# Side-chain replacements in a minibinder against a bS18 acetyltransferase

The target is [ribosomal protein bS18]-alanine N-acetyltransferase from Rhodobacterales: MTPEQLEAIHEAAFTQTRPWSASEFSSFLESPLCFLVTNDESFALGRVIGPEAELLTLAVHPMTQGKGLGRICLEQFESAAQIRGAEESFLEVAADNTPAISLYKTNGYTQISHRKNYYETTDGTRRDALIFRKSLIF

The starting design is a 73-residue minibinder: NNGGDEEEDERQRAEIMEAAVARLRELEAEGVISRPPFEASRMLAWRRVYVAPDPADARRAIEELFEYLERAR

The binder's second helix lies across a site running from a target helix bearing Phe28 to strands bearing Arg47, Glu52, Glu54 and Arg115. Its third helix meets target Pro32, Leu33 and Ile49. Note that each chain has its own Arg47.

All structures and outcomes here come from computation, and no affinity is measured. Each round modifies the best design so far, called the incumbent.

## Round 1: Aspartate in place of Glu39, valine in place of Leu69

Think of aspartate at 39 plus valine at 69 as a predicted downgrade to binding. The original side chains only graze target Tyr118 and Arg47, respectively. The variant cannot be placed reliably on the target, so contacts offer no explanation. We keep the starting design.

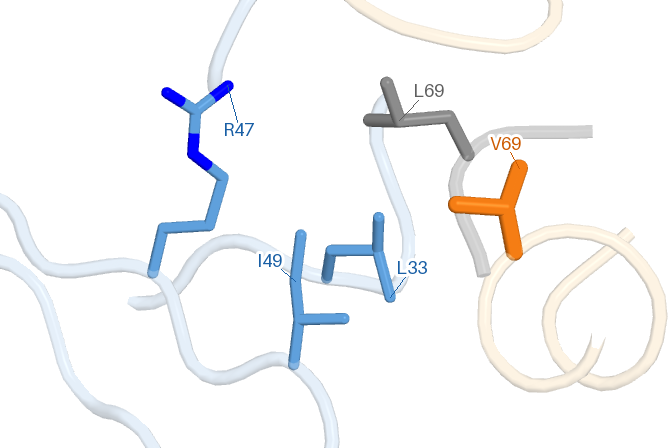
Binder Leu69 (old side chain, gray) and valine (new, orange), with target Leu33, Arg47 and Ile49 (blue). The close-ups each come from a single predicted structure, whose polar contacts are dashed; the text follows the consensus of the predictions, so the two can differ.

## Round 2: Threonine in place of Leu44

Taken on its own, threonine at 44 appears to favor binding in the model. Leucine, in the second helix, rests against target Glu54. Threonine keeps that contact and hydrogen-bonds to target Arg47 and Glu54, while binder Arg47 gains a salt bridge to the same glutamate. A hydroxyl probably suits this charged patch better than a hydrocarbon. Thr44 carries forward.

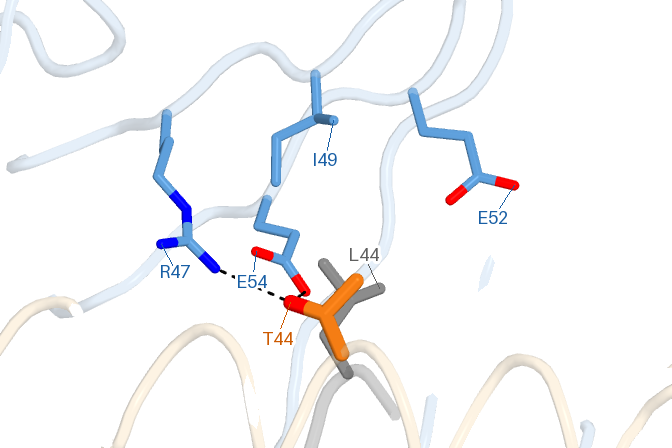
Threonine in place of Leu44, with target Arg47, Glu52 and Glu54.

## Round 3: Aspartate in place of Ala40

Aspartate at 40, within the second helix, strongly disfavors predicted binding. Alanine sits against target Phe28, whereas the variant finds no dependable placement. The cost of burying a carboxylate beside an aromatic ring is a plausible cause. The incumbent stands.

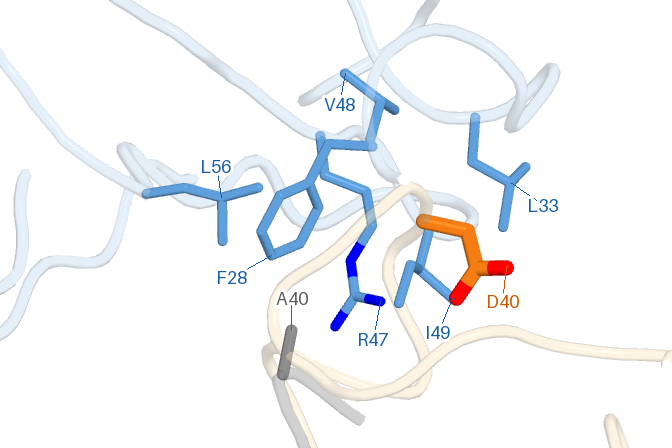
Aspartate in place of Ala40, overlaid on the incumbent's pose, with target Phe28, Arg47 and Leu56.

## Round 4: Glutamate in place of Pro37

If we introduce glutamate at 37, what we see is much tighter predicted binding. Like proline, this second-helix residue lies against target Phe28, but it also hydrogen-bonds to target Ser31. Its methylenes seem to preserve the packing while its tip reaches a polar partner. We adopt Glu37.

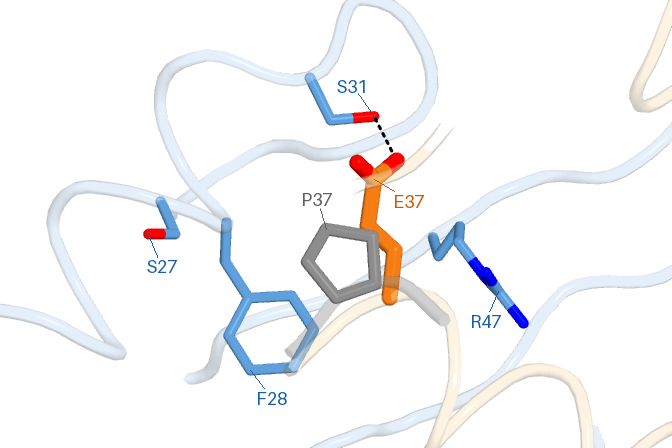
Glutamate in place of Pro37, with target Ser27, Phe28 and Ser31.

## Round 5: Histidine in place of Ala40

The binder is modified through histidine at 40, and its computed affinity falls. Alanine's contact with target Phe28 gives way to one with target Leu56. The ring may be too bulky or polar for this hydrophobic spot, and we keep the incumbent.

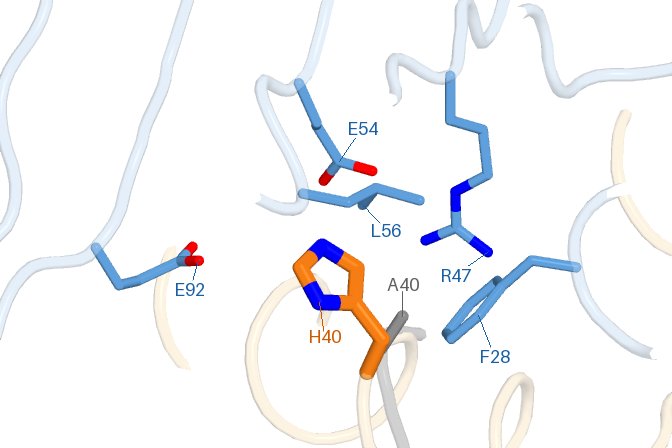
Histidine in place of Ala40, with target Phe28 and Leu56.

## Round 6: Glutamine in place of Arg48, isoleucine in place of Leu65

Of the incumbent and this double variant, the better predicted binder is the incumbent, by far. Binder Arg48's salt bridge to target Glu52 becomes a hydrogen bond, and position 65 loses its hold on target Ile49. Elsewhere, contacts with target Ser27, Ser31 and Ile112 vanish as one with Ser113 appears. Either replacement could be responsible, and neither is kept.

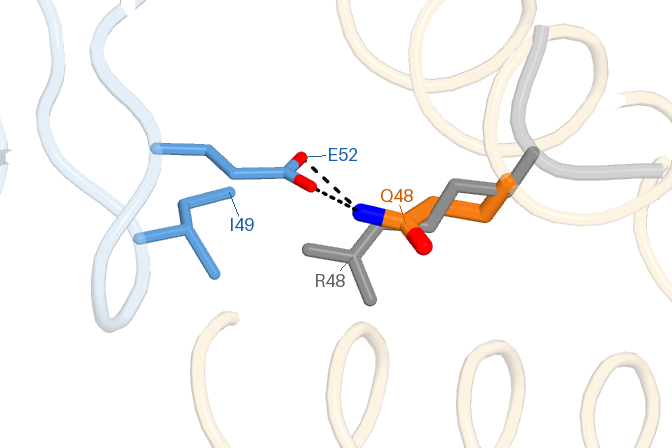
Glutamine in place of Arg48, with target Ile49 and Glu52.

## Round 7: Histidine in place of Pro36

Think of histidine at 36 as a step down in predicted binding. Proline, early in the second helix, contacts target Glu24, Ser27 and Phe28. Histidine adds a hydrogen bond to that glutamate but gives up the serine. Proline's compact, rigid ring may matter more than the new bond. Pro36 stays.

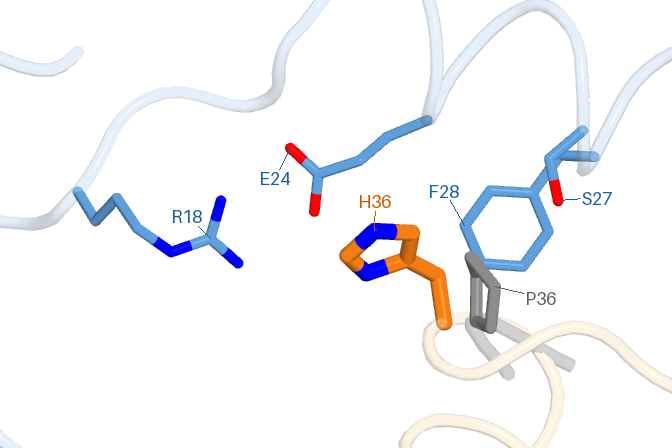
Histidine in place of Pro36, with target Glu24, Ser27 and Phe28.

## Round 8: Aspartate in place of Ser41

On its own, aspartate at 41 appears to disfavor modelled binding sharply. Serine's hydrogen bond to target Arg47 becomes a salt bridge, yet binder Pro36, Glu37 and Met43 lose contacts with target Ser27, Ser31 and Arg115, respectively. Accommodating the charge may unsettle its neighbours. We retain serine.

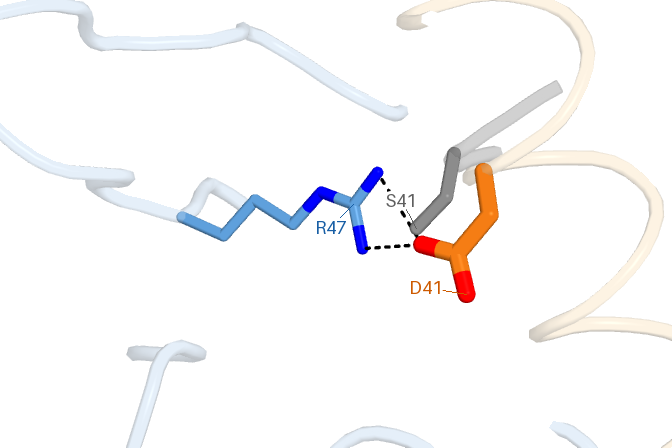
Aspartate in place of Ser41, with target Arg47.

## Round 9: Serine in place of Leu65

Serine at 65, within the third helix, disfavors predicted binding. Leucine nestles against target Ile49, which the short, polar serine scarcely reaches. Lost hydrophobic packing is the likely cost, and Leu65 remains.

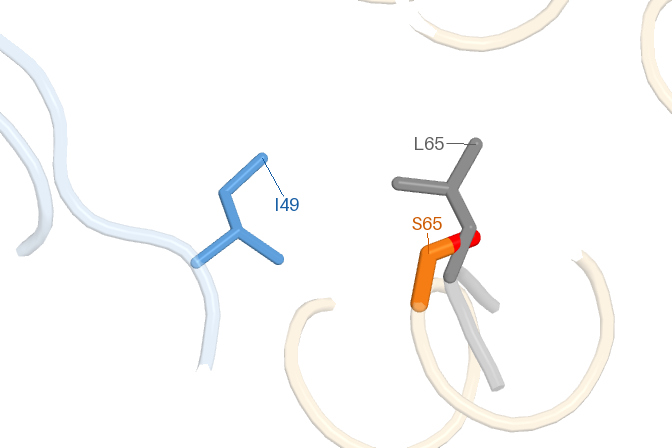
Serine in place of Leu65, with target Ile49.

## Round 10: Valine in place of Leu69

If we introduce valine at 69 alone, we see much looser predicted binding. Both third-helix side chains merely brush target Leu33, so local contacts do not explain the drop. Elsewhere, that helix gains contacts with target Pro32 and Leu33 while binder Met43 leaves target Arg115, perhaps reflecting a shifted binder. The incumbent stands.

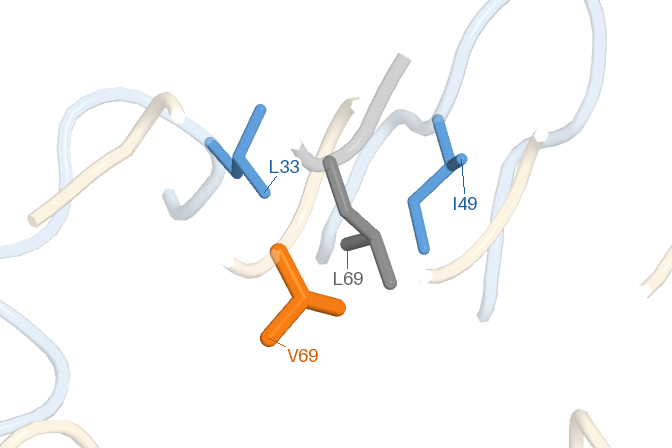
Valine in place of Leu69, with target Leu33 and Ile49.

## Round 11: Phenylalanine in place of Trp46

With phenylalanine at 46, the binder's computed affinity falls steeply. Tryptophan reaches from the second helix to target Arg115 and Ile131, but phenylalanine keeps only the arginine. Some contacts with target Ser27, Ser31 and Phe28 also go. The larger ring may help seat the whole helix, and we keep it.

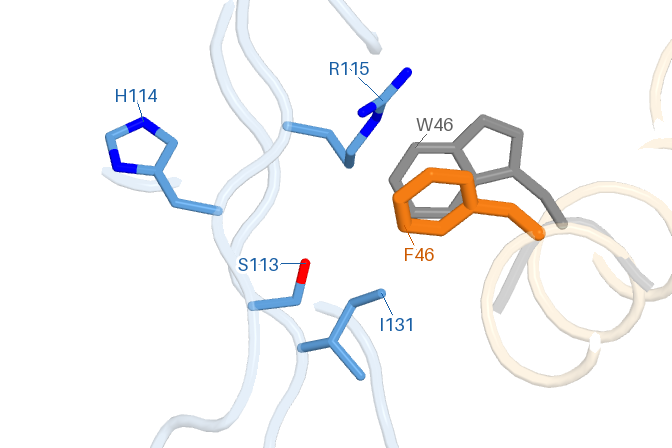
Phenylalanine in place of Trp46, with target Arg115 and Ile131.

## Round 12: Glutamate in place of Arg42

Of the incumbent and the Glu42 variant, the better predicted binder is the variant. Arginine at this second-helix position has no consistent partner, whereas glutamate forms a salt bridge with target Arg115. Binder Glu39 also pairs with target Arg18, though it nears the like charge of target Glu24. Better charge matching probably explains the gain. Glu42 carries forward.

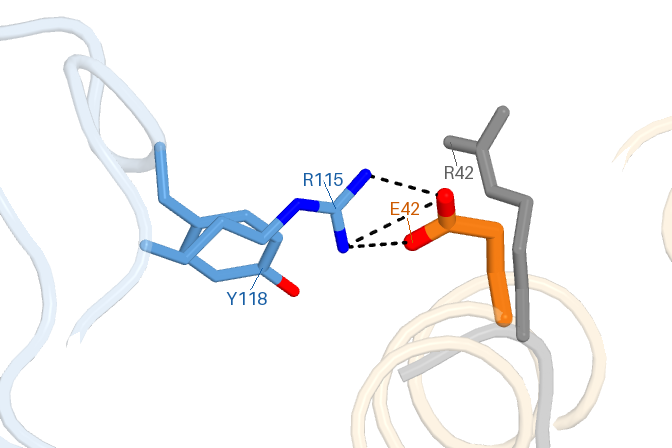
Glutamate in place of Arg42, with target Arg115 and Tyr118.

## Round 13: Lysine in place of Glu37

Think of lysine at 37 as a large predicted downgrade. Glutamate engages target Phe28 and Ser31, but the variant's position on the target is uncertain. Lysine's charged tip cannot accept a hydrogen bond and may be repelled by target Arg47. Glu37 stays.

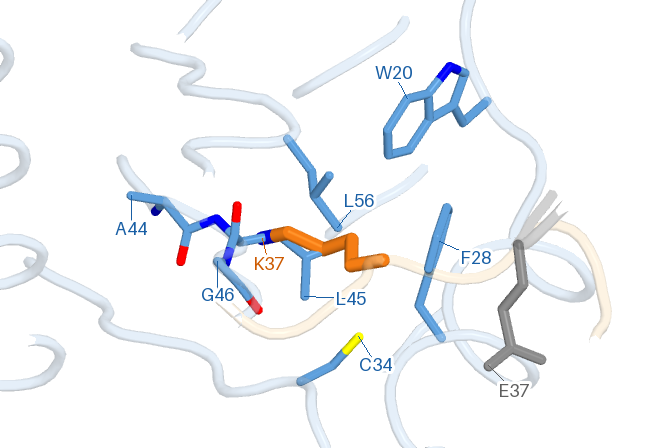
Lysine in place of Glu37, overlaid on the incumbent's pose, with target Trp20, Phe28 and Leu56.

## Round 14: Threonine in place of Tyr68

Taken alone, threonine at 68 appears about binding-neutral in the model. Tyrosine, in the third helix, covers target Ile49 and Gly50, while threonine meets target Leu33 and Ile49. One contact seems to compensate for the other. The incumbent keeps its tyrosine.

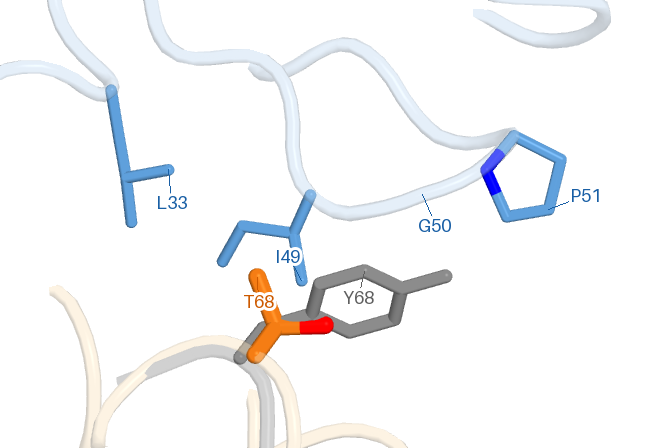
Threonine in place of Tyr68, with target Leu33, Ile49 and Gly50.

## Round 15: Glutamate in place of Ser41

Glutamate at 41, within the binding region, strongly disfavors predicted binding. Like aspartate, it trades serine's hydrogen bond for a salt bridge with target Arg47, and binder Glu37 again loses target Ser31. A new bond from binder Ser34 to target Ser27 does not rescue it. Both acids suggest that this position prefers something small and neutral, and serine remains.

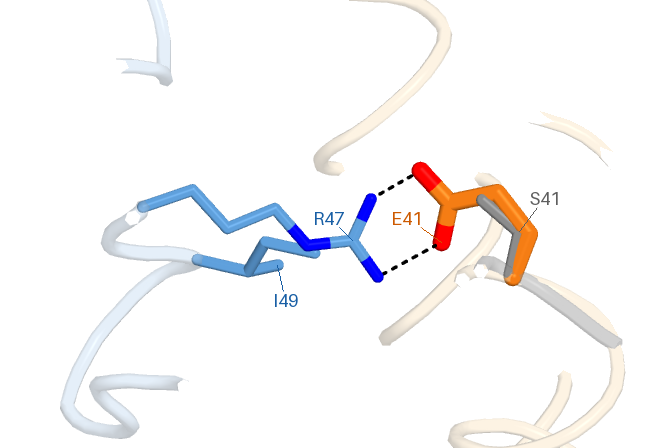
Glutamate in place of Ser41, with target Arg47 and Ile49.

## Round 16: Glutamine in place of Ala40, tyrosine in place of Trp46

If we introduce glutamine at 40 and tyrosine at 46, we see looser predicted binding. In this incumbent, alanine only skims target Phe28, Arg47 and Leu56, and glutamine fits more closely against Phe28 and Leu56. Tyrosine retains target Arg115 and Ile131 but loses His114. A buried amide or a smaller ring could be the cost, and we keep neither.

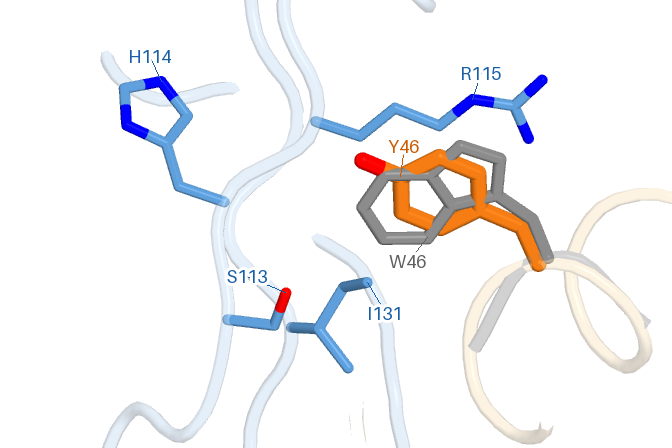
Tyrosine in place of Trp46, with target His114, Arg115 and Ile131.

## Round 17: Valine in place of Ala40, leucine in place of Ala72

The binder is modified through valine at 40 and leucine at 72, and its computed affinity rises. Where alanine makes only glancing contact, valine settles against target Trp20, Phe28 and Leu56. Leucine, in the third helix, meets target Pro32 and Leu33 as its predecessor does. Fuller hydrophobic packing is a reasonable explanation, though we cannot divide the credit. Both carry forward.

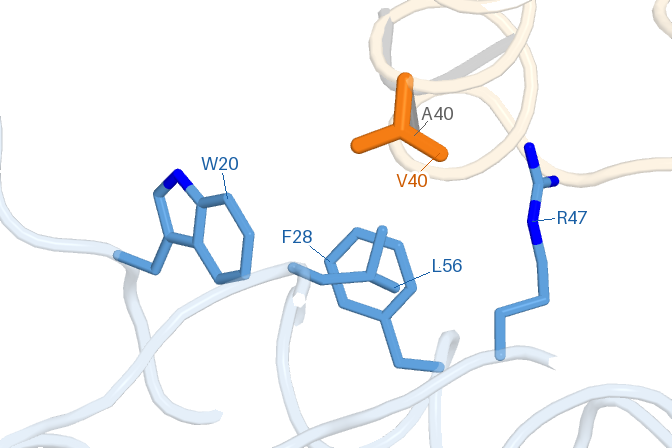
Valine in place of Ala40, with target Trp20, Phe28 and Leu56.

## The resulting design

The best design overall is: NNGGDEEEDERQRAEIMEAAVARLRELEAEGVISRPEFEVSEMTAWRRVYVAPDPADARRAIEELFEYLERLR

It differs from the start by Glu37, Val40, Glu42, Thr44 and Leu72. It is predicted to bind far better, and its interface is modelled with confidence.

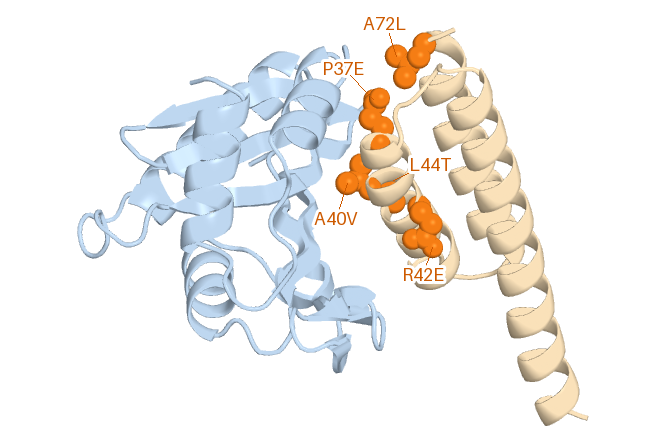
The whole complex, with the target pale blue, the binder pale orange and side chains that differ from the start as orange spheres.

## What this target wants

The predictions favor a second helix that matches the site patch by patch. Around target Phe28, they favor binder Pro36, a glutamate at 37 that reaches target Ser31, and a compact nonpolar residue at 40. Facing target Arg47 and Glu54, they favor small hydroxyl side chains at 41 and 44. Beside target Arg115, they favor an acid at 42 and tryptophan at 46. Binder Met43 and Val51 add packing, and binder Arg47 and Arg48 pair with target glutamates, although none of these four is varied alone.

In the third helix, the favored design has leucine at 65 against target Ile49, at 72 against target Pro32 and Leu33, and at 69 despite little direct contact. Position 68 tolerates tyrosine or threonine.

The predictions argue against charged or bulky polar residues at binder position 40, histidine at 36, positive charge at 37 or 42, and smaller side chains at 46, 65 or 69. They also disfavor acids at 41, even when a salt bridge forms.